Engineer: The target is an SMI1/KNR4 family protein from Actinomycetes: MTTPNTDPAARIREIFAGAVSDGLRADSVRGASDAEIDGWAAEQGARAVPEAVREVLRLIGRDHGLWLAGSSLGVGAVQRDAKNHLLATLTTMNDPLEDPEGALVLVEHQSYTFHVVDGAKTDLPDPPVWLVTEGEGAEEQWESVSSWFRAITPDVARYRERLEVMQELGRRRIPDWAQYIEPR

The starting binder is a nanobody, numbered sequentially along its chain: QVQLQESGGGLVQAGGSLRLSCAASGNIISKKPVGWYRQAPGKEREFVASISALGSTYYADSVKGRFTISRDNAKNTVYLQMNSLKPEDTAVYYCAVIRRIVNPFEEEYFYWGQGTQVTVSS

Modelled complex:
């Protein structure tokens, strides 16, 4: 059973549409096919793909643009080696995951930060997301994939505001992240 | 309070080499990821290299094959070996103990160093 107005895929699409409405270039991202998503999950040893994870990857899974730019996110960037790095990192702490072998790594940044769905929860439509941090531990940072996606979605309006200030100050260099934002 | 100390910067001819060191008191480096960043005049700080506590290394495309990051946990020190230096590598180099990544443009750090100047003459 779901709560009213809580279809995880619809919520994910609404969050994405909000970013585009605020000025994100729609062509700055690229989604993955269901076949790519299934292969990606199987390579990680996951038994299923949560509905919310699938929708995120359908939207940005091949090229995640401004979403955590500089990190590995999605089907092309997060592969078995990221999973192996997660598993090694978990041996350095009191591992709270119920099924680390079946876990899905959504994000990996340089082997020290991981955003993870526990393998025991991959059959849920919108499961919690763990933050695993080298030297600090693992915690269930986001109660759901949809809340995780909202939290990592760039504040495009704030980035546009920053560009306007830089232009008003006469700065000649345009930041690399400006490429993801619609020109005026 | 606790600070990171970079050393090893200086003036070098193009094609030359330098080794930067990042050291701290205590064990704040030995179980944490450490990164090297650089900032040239009039430019934003950019990522150069990082090393996880478990030894995985990453490099910006502009330095791959020329720079090597390493750590010596017994000395609580991280190094950046810079070979085949180019004038474009001229910058102040900073090390940082990294906490986590939430937004790559607004990364969270525990500690930053004060920086060491690297100048590569043509």
């Amino acid at each position: 059973m779901t709560t009213p107005n809580t279809d995880p895929a619809a919520r994910i699409r609404e969050i994405f549409a909000g970013a585009v409405s605020d000025g994100l270039r729609a062509d700055s991202v690229r989604g993955a096919s269901d076949a790519e998503i299934d292969g990606w999950a199987a390579e990680q040893g996951a038994r299923a793909v949560p509905e919310a994870v699938r929708e995120v990857l359908r939207l940005i899974g091949r090229d995640h643009g401004l979403w955590l730019a500089g990190s590995s996110l999605g089907v092309g960037a997060v592969q078995r080696d990221a999973k192996n790095h997660l598993l090694a990192t978990l041996t350095t702490m009191n591992d709270p995951l119920e099924d680390p072998e079946g876990a899905l790594v959504l994000v990996e940044h340089q082997s020290y930060t991981f955003h993870v769905v526990d393998g025991a929860k991959t059959d849920l439509p919108d499961p919690p997301v763990w933050l695993v941090t080298e030297g600090e531990g693992a915690e269930e940072q986001w109660e759901s994939v949809s809340s995780w996606f909202r939290a990592i979605t760039p504040d495009v309006a704030r980035y546009r505001e920053r560009l306007e200030v830089m232009q008003e100050l006469g700065r000649r260099r345009i930041p690399d992240w400006a490429q993801y934002i619609e020109p005026r | 309070q606790v600070q990171l100390q970079e050393s090893g910067g200086g003036l070098v001819q193009a094609g030359g080499s330098l080794r930067l060191s990042c050291a701290a008191s205590g064990n704040i480096i030995s179980k944490k990821p450490v990164g090297w960043y650089r900032q040239a005049p009039g430019k934003e700080r950019e990522f150069v290299a990082s090393i996880s506590a478990l030894g995985s290394t990453y490099y910006a495309d502009s330095v791959k094959g020329r720079f090597t990051i390493s750590r010596d946990n017994a000395k609580n020190t991280v190094y950046l070996q810079m070979n085949s230096l180019k004038p474009e590598d001229t910058a102040v180099y900073y090390c940082a103990v990294i906490r986590r990544i939430v937004n790559p443009f607004e990364e969270e750090y525990f500690y930053w160093g004060q920086g060491t100047q690297v100048t590569v003459s043509s």

Analyst: All structures and binding outcomes here are computed predictions, not laboratory measurements.

Engineer: The binder's L54, in CDR2, rests against the target's A88 and T92, and its backbone hydrogen-bonds to E134. Would L54A hurt binding?

Analyst: Yes, predicted binding suffers badly, and no reliable complex emerges. Alanine is probably too short to reach the helix patch that leucine covers.

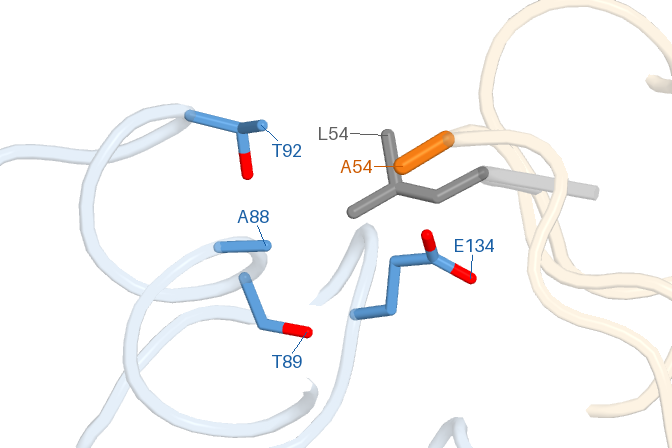
L54A beside target A88, T89, T92 and E134, with the old side chain gray, the new one orange and target residues blue. Throughout, dashed lines are the polar contacts of just the one model drawn; the text counts only contacts that most of the models share.

Engineer: V102, in the binder's CDR3, only grazes the target's L68. Could V102S give a tighter hold?

Analyst: No, the expected hold is far looser, with no dependable pose. So light a contact hardly explains that, though valine's branched, nonpolar side chain may help shape the loop.

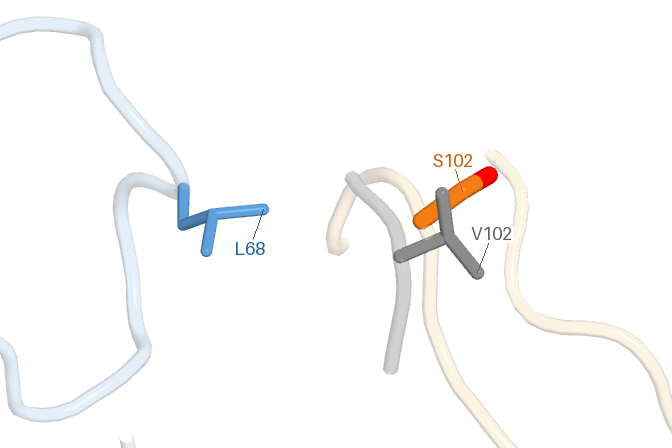
V102S near target L68.

Engineer: The binder's A53, in CDR2, lies against the target's E134 and bonds to it through the backbone. Is the effect of A53K on affinity positive, negative or null?

Analyst: Strongly negative in the prediction, and the binder's placement becomes uncertain. Lysine beside glutamate looks attractive, but this close approach probably leaves no room for a long side chain.

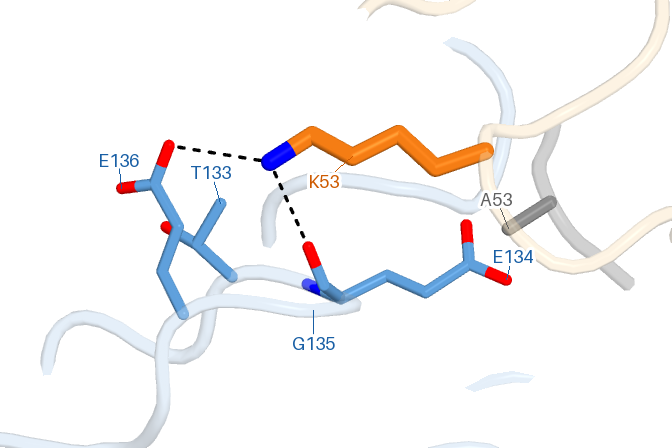
A53K with target T133, E134, G135 and E136.

Engineer: F105, in the binder's CDR3, nestles among the target's L66, A69, Y159 and W177. Is binding stronger or weaker with F105W?

Analyst: Neither, it is predicted to be about equal. Tryptophan keeps Y159 but trades the other partners for T153, P154 and D155, while the binder's P104 gains I152. A larger ring seems tolerated without benefit, so the starting design stays.

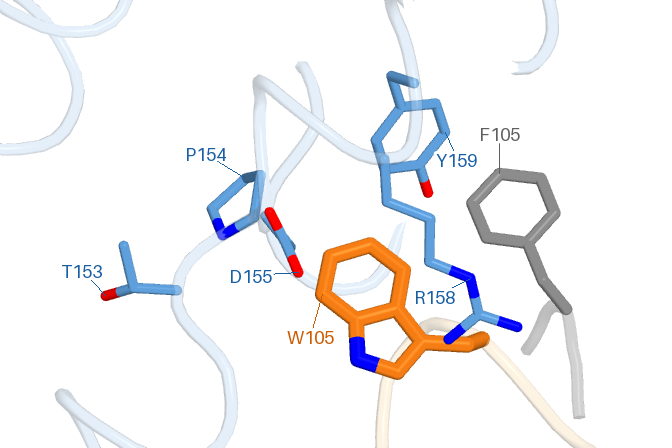
F105W, with the binders superposed, near target T153, P154, D155, R158 and Y159.

Engineer: The binder's K31, in CDR1, brushes the target's E134 and G135. Does K31N leave binding increased, decreased or unchanged?

Analyst: Increased, by prediction, making this the best design so far. Asparagine touches those residues just as lightly, so local contacts don't explain the gain. Elsewhere, the binder's framework E44 forms a salt bridge with the target's R162.

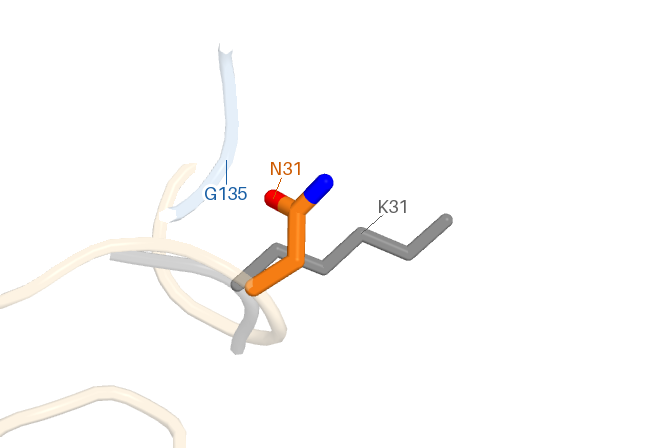
K31N beside target G135.

Engineer: On that design, the binder's R99 in CDR3 lies against the target's E136 and forms a salt bridge with it. Would binding suffer with R99V?

Analyst: Yes, modelled binding falls. Valine still touches E136 but cannot pair with its charge. The binder's K32 takes over that pairing and R100 bonds to the target's Q141, but binder I101, F105 and F110 lose contacts. Arginine probably helps hold the whole loop in place.

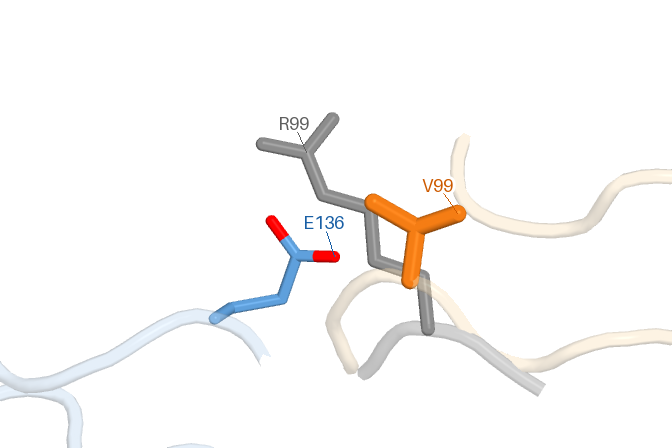
R99V beside target E136.

Engineer: The binder's Y58, in CDR2, covers the target's Q110 and S111 and hydrogen-bonds to S111. Its I101, in CDR3, meets H109, Y112 and T113, with backbone bonds to T113 and H115. Could Y58T/I101L tighten the hold?

Analyst: No, the predicted hold is much looser, without a trustworthy pose. Threonine lacks tyrosine's reach, and leucine lacks the beta branching that suits an extended backbone. Either or both could be responsible.

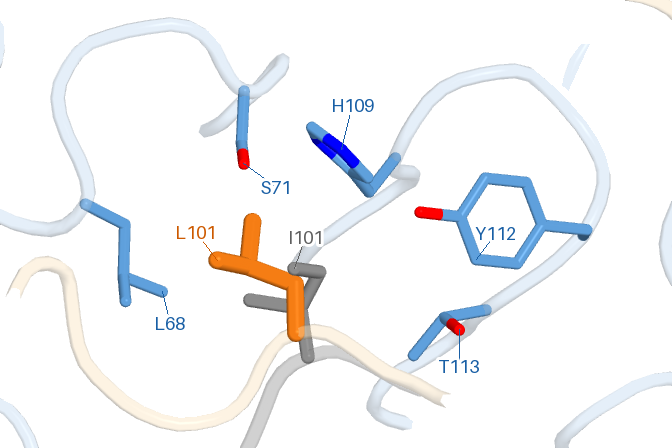
The I101L change with target L68, S71, H109, Y112 and T113.

Engineer: S50, in the binder's CDR2, hydrogen-bonds to the target's Q110. Is S50K positive, negative or null for affinity?

Analyst: The computed effect is sharply negative, and no convincing complex forms. Binder F47 and Y58 also gather around Q110, so lysine probably crowds a space suited to a small hydroxyl.

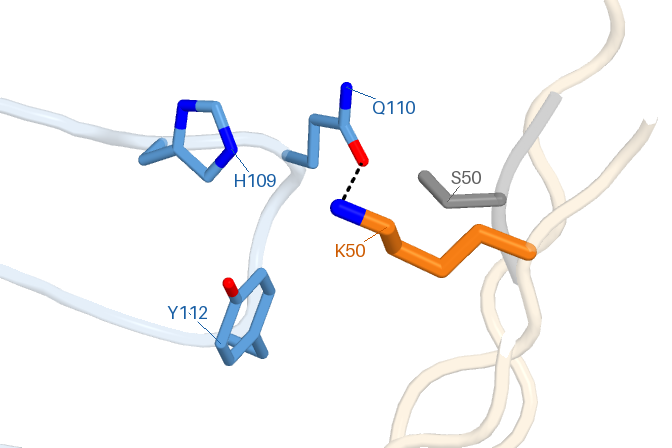
S50K with target H109, Q110 and Y112.

Engineer: Back at the binder's L54, with its A88 and T92 packing and backbone bond to E134, is L54H stronger or weaker?

Analyst: Much weaker, as modelled. Histidine hydrogen-bonds to the target's E134 and leans on S111, leaving A88 and T92. Together with alanine, this suggests the helix patch needs a side chain both sizeable and nonpolar.

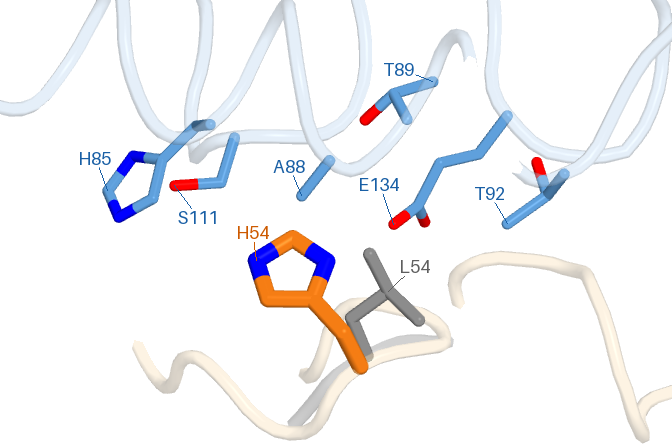
L54H with target H85, A88, T89, T92, S111 and E134.

Engineer: The binder's S52, in CDR2, sits against the target's S111. How would you classify binding with S52D?

Analyst: Greatly decreased in the prediction, with no settled pose. Aspartate may bury a charge in a tight spot, close to the target's likewise negative E134.

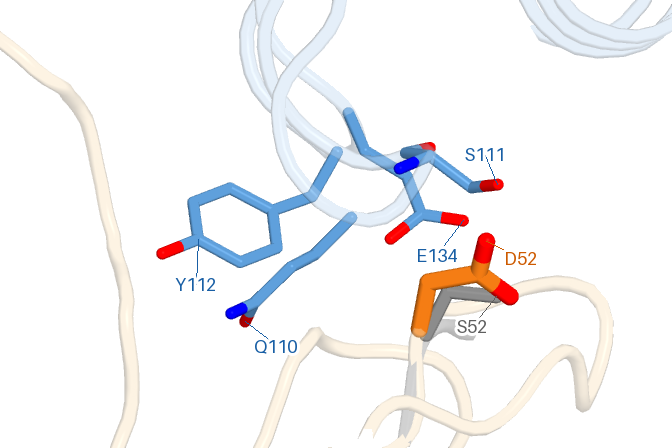
S52D, superposed on the earlier pose, with target Q110, S111, Y112 and E134.

Engineer: In the best design so far, the binder's F105 contacts the target's D155, R158 and Y159. Would F105N harm binding?

Analyst: Yes, expected binding drops. Asparagine hydrogen-bonds to Y159 but gives up the packing, and binder E44 loses its bridge to target R162. Since tryptophan is tolerated, a broad aromatic surface seems to matter more than one particular ring.

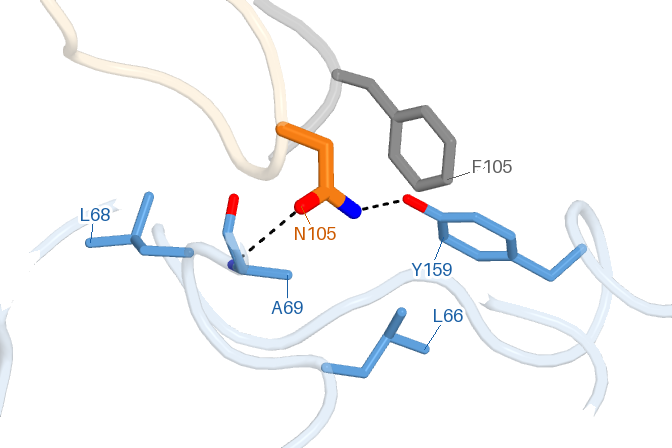
F105N, with the binders superposed, near target L66, L68, A69 and Y159.

Engineer: The binder's K32, in CDR1, hydrogen-bonds to the backbone of the target's G135, and its I98, in CDR3, rests on Y112. Could K32Y/I98L give a tighter hold?

Analyst: Yes, a tighter hold is predicted, and both changes join K31N in the best design so far. Tyrosine keeps the bond and also lies against G135, while leucine stays on Y112. Binder R99 gains a backbone bond to Y112, although I101 loses its Y112 packing and T113 bond, and F110 leaves E136. Glycine's exposed backbone may suit a flat ring, but neither change can be credited alone.

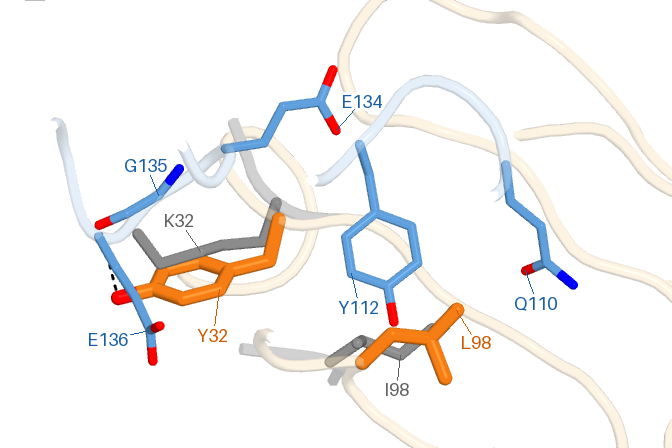
K32Y/I98L with target Q110, Y112, E134, G135 and E136.

Engineer: P104, in the binder's CDR3, now presses on the target's Y159. Is P104G positive, negative or null?

Analyst: Heavily negative for predicted affinity. Glycine only skims L66, L68, I152 and Y159, and binder V102 loses the contact it has by now with target W142. Proline probably supplies both packing surface and loop stiffness.

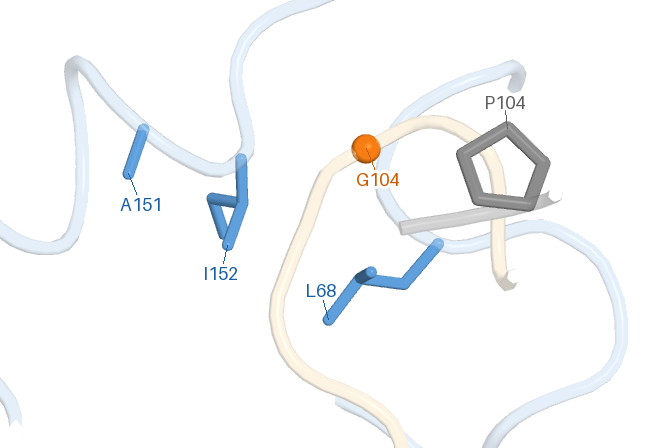
P104G, with the binders superposed, near target L68, A151 and I152.

Engineer: The binder's N31 now shares a backbone-to-backbone hydrogen bond with the target's G135. Stronger or weaker with N31T?

Analyst: Weaker, the prediction says. Threonine loses that bond and merely brushes E134 and G135. Asparagine adopts unusual backbone angles more readily than threonine or lysine, which may be why it does best of these.

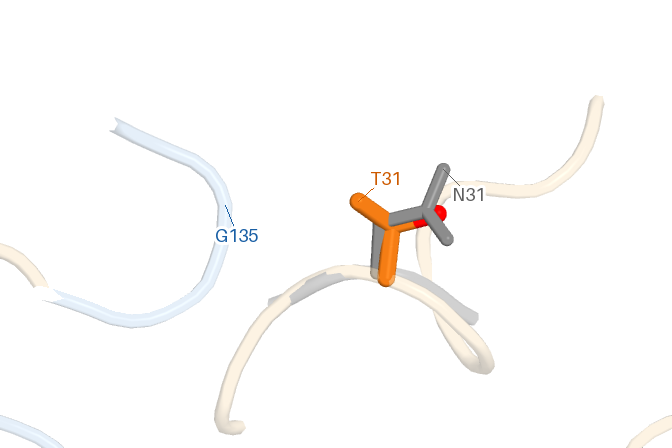
N31T beside target G135.

Engineer: S56, in the binder's CDR2, has only faint contact with the target's H85 and S111. Is binding increased, decreased or unchanged by S56R?

Analyst: Computed binding is greatly decreased. Arginine does press against H85 and S111, but binder P33 loses target E134 and binder E44 loses R162. The added bulk may nudge the binder off its seat.

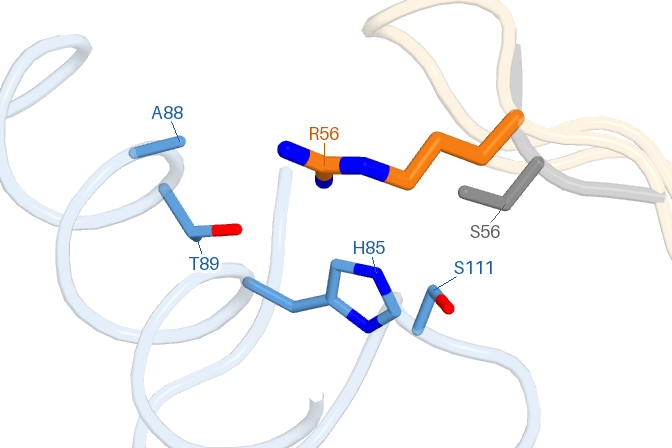
S56R with target H85, A88, T89 and S111.

Engineer: The binder's N103, in CDR3, scarcely reaches the target's L68. Would binding suffer with N103G?

Analyst: No, it is predicted to improve, so the change joins the best design so far. Glycine makes the same faint contact, while the salt bridge to target R162 passes from binder E44 to binder E108. Glycine may let the loop turn more comfortably before P104.

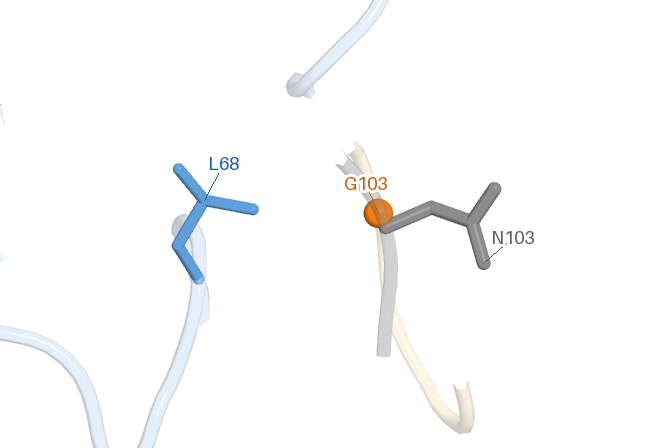
N103G near target L68.

Engineer: On that design, the binder's S56 still just grazes the target's H85 and S111. Could S56K tighten the hold?

Analyst: No, the modelled hold is far looser, and no pose is credible. As with arginine, a long, positive side chain seems unwelcome, though length and charge cannot be separated.

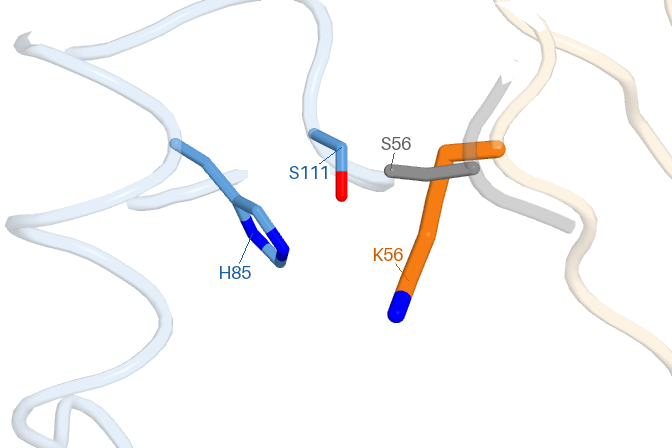
S56K with target H85 and S111.

Engineer: Which design comes out best overall?

Analyst: The one carrying K31N/K32Y/I98L/N103G. Its predicted binding is far better than the start's, and its interface is modelled with confidence. Its sequence is: QVQLQESGGGLVQAGGSLRLSCAASGNIISNYPVGWYRQAPGKEREFVASISALGSTYYADSVKGRFTISRDNAKNTVYLQMNSLKPEDTAVYYCAVLRRIVGPFEEEYFYWGQGTQVTVSS

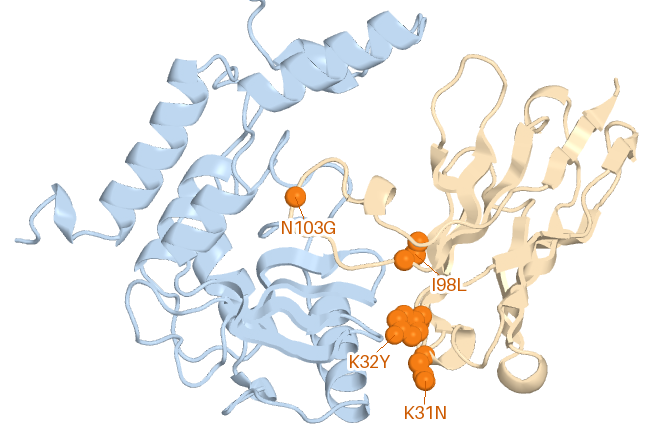
The final complex, with the target pale blue, the binder pale orange and side chains that differ from the start as orange spheres.

Engineer: What does this target want from a binder?

Analyst: The predictions favor a close fit around the target's Q110 to Y112 and E134 to E136. In the binder's CDR2, that means small residues at 50, 52, 53 and 56, and leucine at 54 for the target's A88 and T92. In CDR1, they favor asparagine at 31 against G135. Binder Y32 and L98 are supported only as a pair, as is keeping Y58 and I101.

In CDR3, they favor arginine at 99 for the target's E136, valine at 102 against L131 and W142, then glycine at 103, proline at 104 and an aromatic ring at 105 beside Y159. Binder R100 and E108 also form salt bridges with target E139 and R162, though neither is varied here.

The changes they disfavor are adding charged side chains to CDR2, making positions 54, 102 or 105 polar, shrinking L54, and removing R99's charge or P104's ring.